The target was a PaaI family thioesterase from Rhodococcus opacus, and the starting design was a 92-residue minibinder.

Target sequence: MNATSIIELLGAHHRRDNAAAGLELEPSESLRNPLGNVHGGVLLCVSELAGHSAVTPHAEFQTTSIAMAFVRPCPGTEPITFAPRMIYRGRTFAVVQVVGRYPSGKTCTTATVTCHRM

Starting design: SVSLSDIDKESLLRIIFDNVDFLIILIKERKLKTLTVEVTGQAPDKKGNMVTVTLKIEITRRDGEFTVKLPNGTITFDDDGTPVEVKLTEER

All structures and effects on binding came from computational prediction, not from measurement.

The binder's first helix lay across a helical surface of the target, with F22 against target H39, G41 and V42, and R30 forming a salt bridge to target E48. Its first strand paired with the target strand from T64 to F70 through the backbones of binder T36, E38 and T40. Each mutant was compared with the parent, the best design up to that point.

## Mutant 1: G41Q

Binder G41, in the first strand, only grazed target F70. Glutamine there was predicted to improve binding and was carried forward. It rested against F70, while binder D18 gained hydrogen bonds to target N33 and H39. Having a side chain may have steadied the strand, since glycine is unusually flexible.

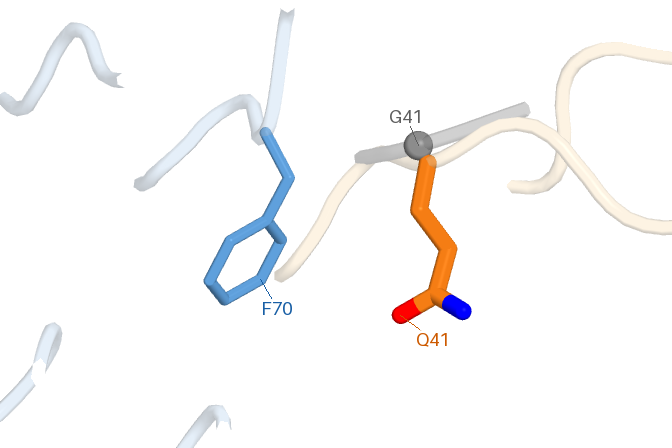
G41Q beside target F70, with the old side chain in gray, the new one in orange and target residues in blue. Only one of the repeated predictions is pictured each time, with dashes for its possible hydrogen bonds; the text counts only contacts that most of the models share.

## Mutant 2: N19Q

Binder N19, in the first helix, touched target G40 and L44 and hydrogen-bonded to the backbone of target G41. The mutant ranked level with the parent and was not kept. Glutamine made the same contacts, so there seemed to be room for a longer amide.

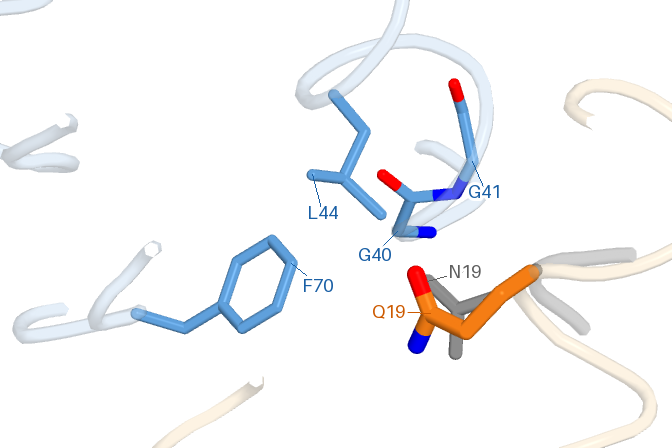
N19Q with target G40, G41, L44 and F70.

## Mutant 3: N19D

The same asparagine, beside target G40, G41 and L44, became aspartate. The predicted effect was strongly negative. D19 hydrogen-bonded to the backbone of both glycines but left L44, and binder D18 lost its bonds to target N33, H39 and G40. Adjacent carboxylates may have competed for one polar site.

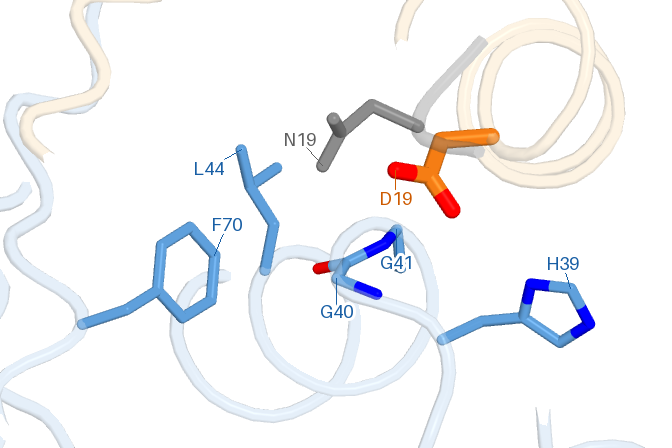
N19D with target H39, G40, G41 and L44.

## Mutant 4: I25F/Q41E

Binder I25, in the helix, lay against target I6 and L9, and binder Q41 against target F70. This pair ranked far lower. F25 kept only I6, E41 scarcely reached F70, and binder D18 let go of target N33 and H39. Either the bulky ring or the new charge could have been responsible.

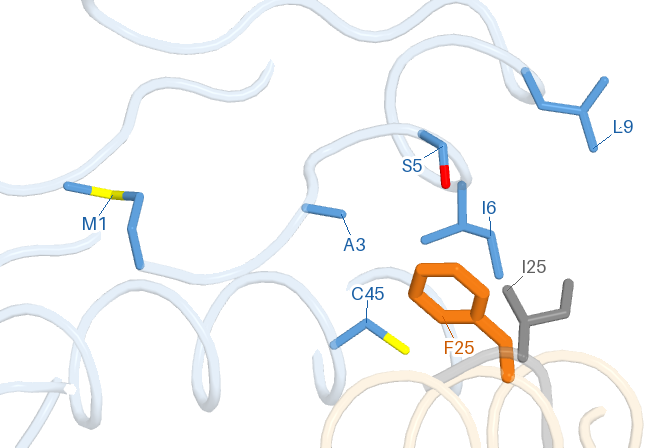
I25F among target I6, L9 and nearby residues.

## Mutant 5: L23F

The binder's helical L23 contacted target L44. Phenylalanine was expected to reduce affinity sharply. It still met L44, but binder D18 lost target N33 and H39, while binder E29 gained a bond to the backbone of target N2. The larger ring may have nudged the helix out of place.

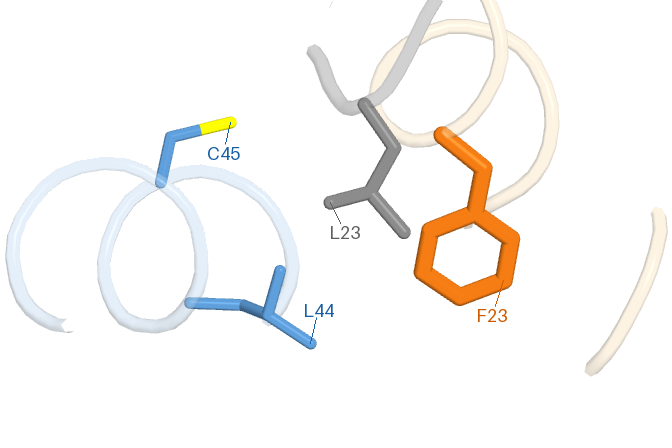
L23F with target L44 and C45.

## Mutant 6: E29A/L32H

Binder E29, late in the helix, touched target I6, and L32, in the following loop, touched target Q62. Together the changes were predicted to impair binding severely. A29 hardly reached the target, whereas H32 hydrogen-bonded to target Q62 and the T63 backbone. Those bonds apparently did not compensate, and farther away binder D18 and F22 lost packing with target H39 and L31, respectively.

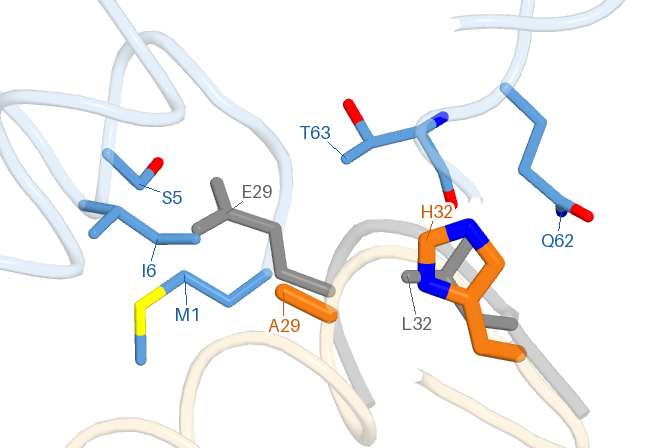
E29A/L32H with target S5, I6, Q62 and T63.

## Mutant 7: E29A

Binder E29, next to target I6, was now shortened on its own. The predicted effect was neutral, and the parent stayed. Alanine still touched I6. This suggested that the loss in mutant 6 came from L32H, alone or in combination.

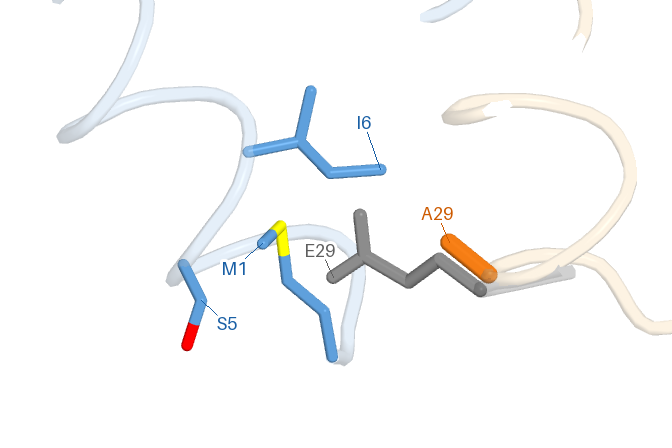
E29A with target M1, S5 and I6.

## Mutant 8: N19Q/V39T

Binder N19 met target G40, G41 and L44, while V39, in the strand, sat against target L44 and F70. The mutant ranked higher and became the parent. Q19 retained only L44, and T39 kept both of valine's partners. Since N19Q alone had been neutral, the gain probably required V39T, perhaps together with Q19. Threonine adds a hydroxyl to a valine-like shape, but the contacts did not explain the benefit.

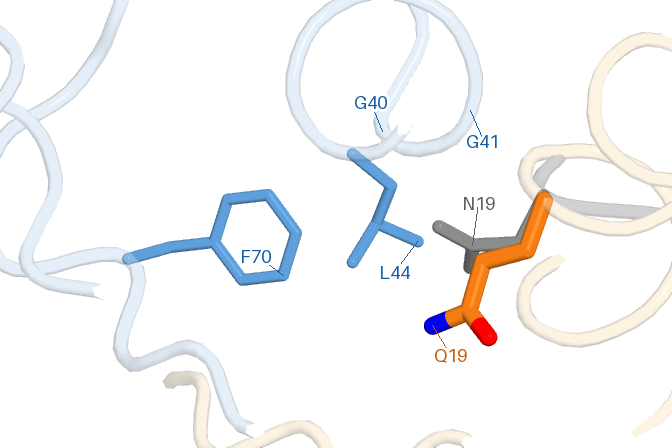
N19Q with target G40, G41, L44 and F70.

## Mutant 9: E29A

In the new parent, binder E29 touched target S5 and I6 and hydrogen-bonded to the I6 backbone. Alanine left predicted binding essentially unchanged and was not adopted. Only the packing against I6 remained at this position, so the hydrogen bond appeared dispensable.

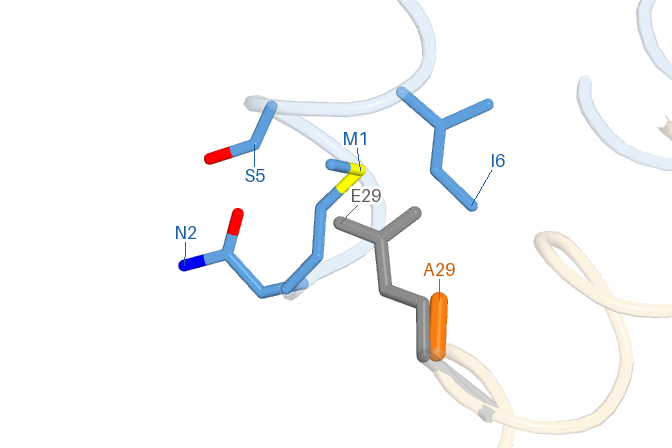
E29A with target M1, N2, S5 and I6.

## Mutant 10: F22M/I57M

Binder F22 nestled among target L10, L31, H39, G41 and V42, while I57, in the binder's second strand, had no lasting target contact. The pair ranked about the same and was set aside. M22 held L10, G41 and V42, and M57 stayed off the interface. A flexible hydrophobic side chain seemed able to replace much of the ring.

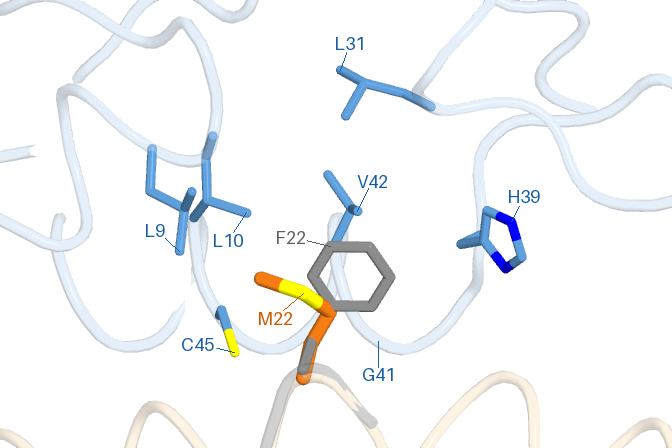
F22M with target L10, L31, H39, G41 and V42.

## Mutant 11: Q19N/L32V

Binder Q19 touched target L44, and binder L32 touched target Q62. Shortening both was expected to reduce affinity greatly. N19 bonded to the target G41 backbone and V32 kept Q62, but binder D18 lost target N33 and H39. Asparagine may have been a poorer partner for T39, or valine may have strained the loop; the two were not separated.

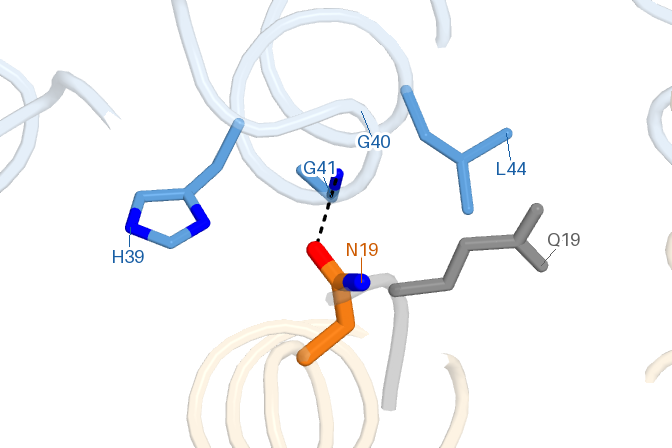
Q19N with target H39, G40, G41 and L44.

## Mutant 12: F22D/V37Y

Binder F22 occupied the patch around target L10 and V42, and V37, in the strand, met target L44. The predicted effect was large and negative. The binder shifted, leaving D22 with only target G41, while Y37 spread over target L44, I66 and M68. A charge in a hydrophobic patch, a bulky ring wedged into the interface, or both may have forced the move.

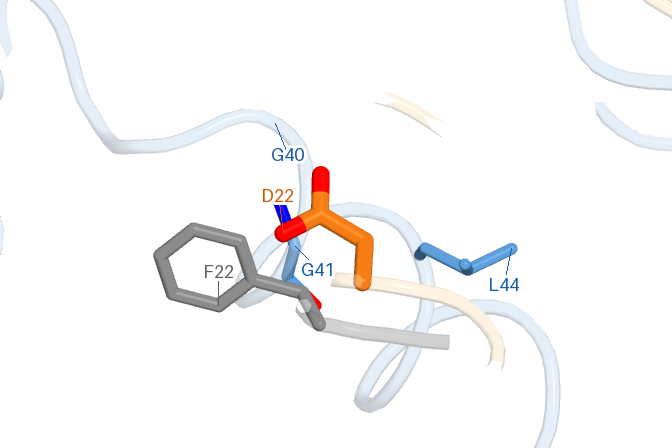
F22D with target G40, G41 and L44, the old binder overlaid on the new pose.

## Mutant 13: Q41F

Binder Q41 rested on target F70. With phenylalanine, no real change in affinity was expected, and glutamine stayed. The new ring only brushed F70, suggesting that close packing there was not the main reason glutamine had outranked glycine.

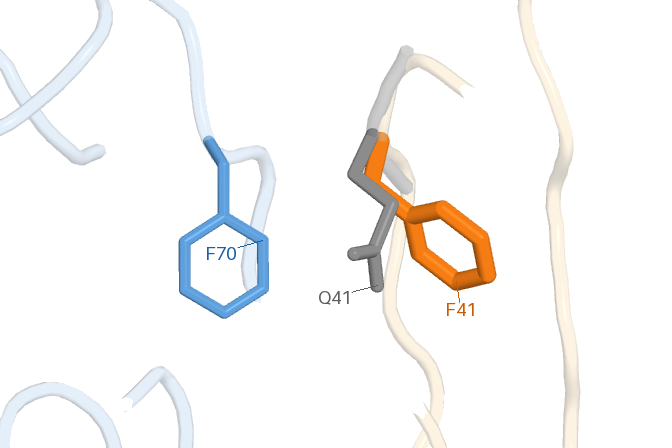
Q41F beside target F70.

## Mutant 14: L35H

Binder L35, early in the strand, lay against target T63 and I66. Histidine ranked much lower. It kept both partners, but binder I25 and L26 lost target I6, and binder T36 lost its packing with target S65. A polar ring probably fitted poorly beside I66 and disturbed the neighbouring helix.

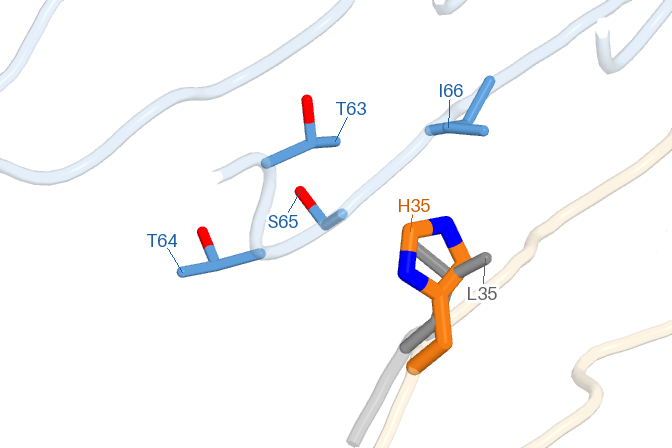
L35H along target T63, T64, S65 and I66.

## Mutant 15: T39Y

Binder T39 contacted target L44 and F70. Tyrosine was predicted to impair binding heavily. It touched the same residues, yet binder D18 lost contacts with target N33, H39 and G40. The ring was probably too large for a space that had accepted valine and threonine.

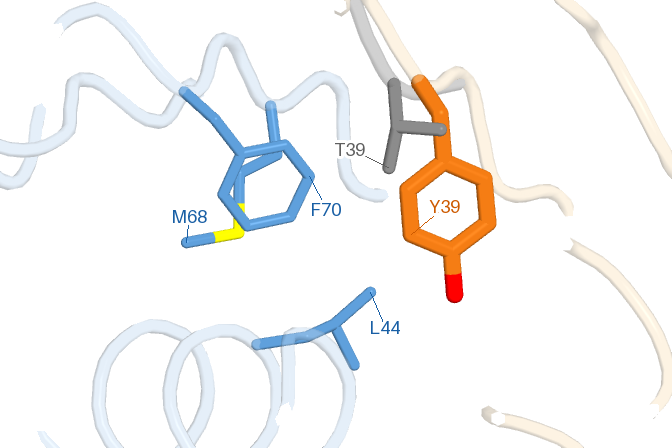
T39Y with target L44, M68 and F70.

## Mutant 16: D18Q/L35Q

The binder's helical D18 hydrogen-bonded to target N33, H39 and the backbone of G40 and G41, while binder L35 touched target T63 and I66. The double change ranked far below the parent. Q18 kept only H39, and Q35 traded I66 for T64 and a bond to the T63 backbone. Losing either the aspartate's network or the leucine's hydrophobic contact could account for this.

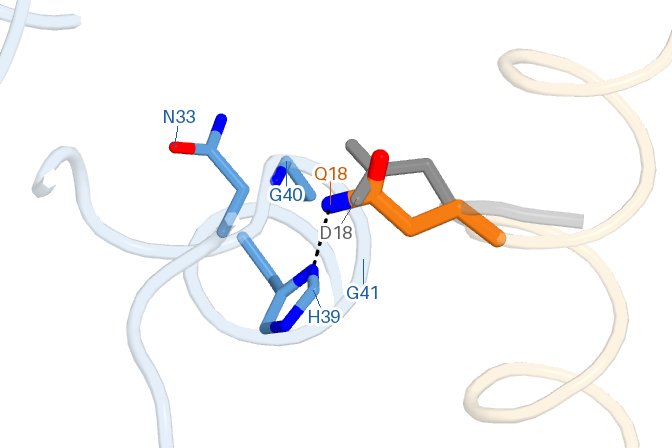
D18Q with target N33, H39, G40 and G41.

## Mutant 17: Q19I

Binder Q19 leaned on target L44. For isoleucine, the predicted effect was negative. The L44 contact survived, so contacts alone offered no explanation. A branched, nonpolar side chain may suit the spot near the target's exposed glycine backbone less well than an amide.

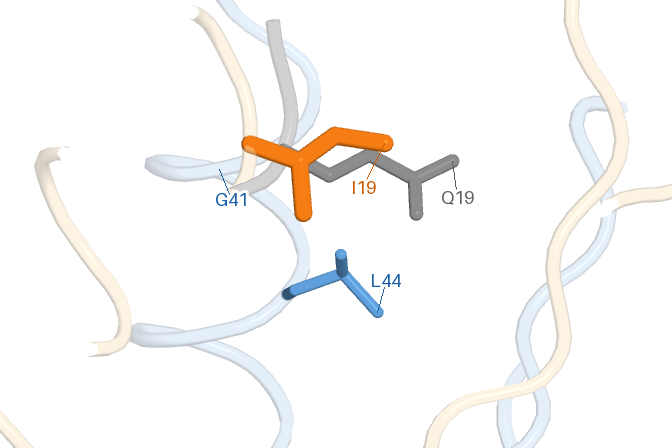
Q19I with target G41 and L44.

## Mutant 18: I25K

Binder I25 covered target I6 and L9. Lysine ranked on a par with the parent and was not retained. It lost I6 but kept L9, plausibly using its hydrocarbon stem while its charge faced solvent.

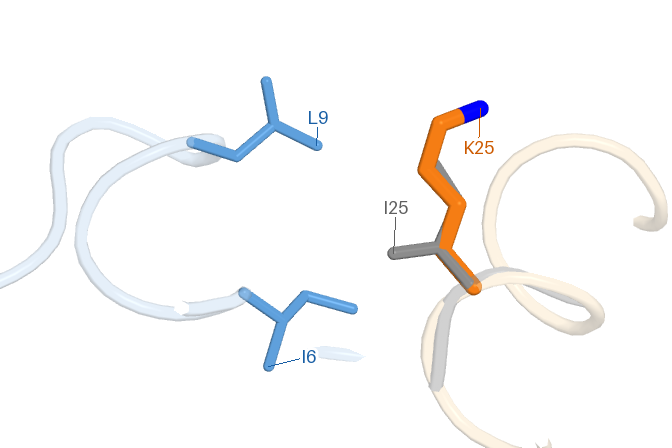
I25K with target I6 and L9.

## The best design and what the target favors

Mutant 8 was the best overall. It carried N19Q/V39T/G41Q, ranked far higher than the start and had a confidently predicted interface.

Final design: SVSLSDIDKESLLRIIFDQVDFLIILIKERKLKTLTVETTQQAPDKKGNMVTVTLKIEITRRDGEFTVKLPNGTITFDDDGTPVEVKLTEER

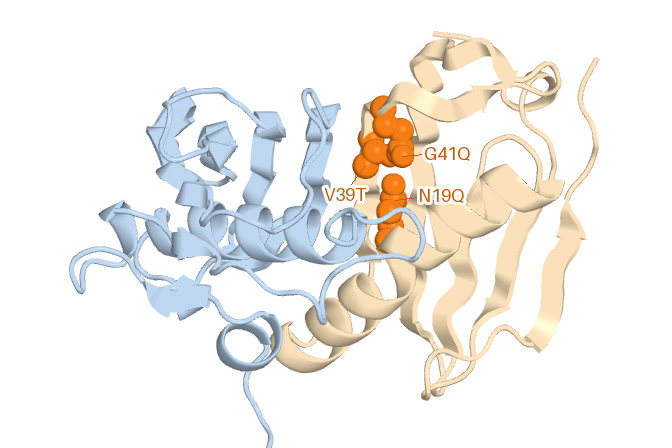
The final complex, with the target in pale blue, the binder in pale orange and side chains that differ from the start as orange spheres.

The predictions favored a binder that paired its strand with target T64 to F70 and laid a helix alongside. On the binder's helix, they favored a hydrophobic residue at 22 (phenylalanine, or possibly methionine), leucine at 23 and an amide at 19, with glutamine in the best combination. Binder D18 bonded to target N33 and H39, and its contacts eroded in many low-ranking mutants, though it was never changed alone. Binder L26 and the R30 salt bridge to target E48 remained in the final interface but went untested.

In the binder's loop and strand, the predictions favored leucine at 32 and 35, a small branched residue at 39, preferably threonine alongside Q19, and glutamine or phenylalanine over glycine at 41. Binder positions 25 and 29 tolerated lysine and alanine, respectively.

The changes to avoid, by prediction, were aromatic bulk at binder 23 or 39 near target L44, aspartate or isoleucine at 19, and histidine at 35 and probably at 32. I25F, Q41E, L32V, F22D, V37Y, D18Q and L35Q were suspect, but appeared only in pairs.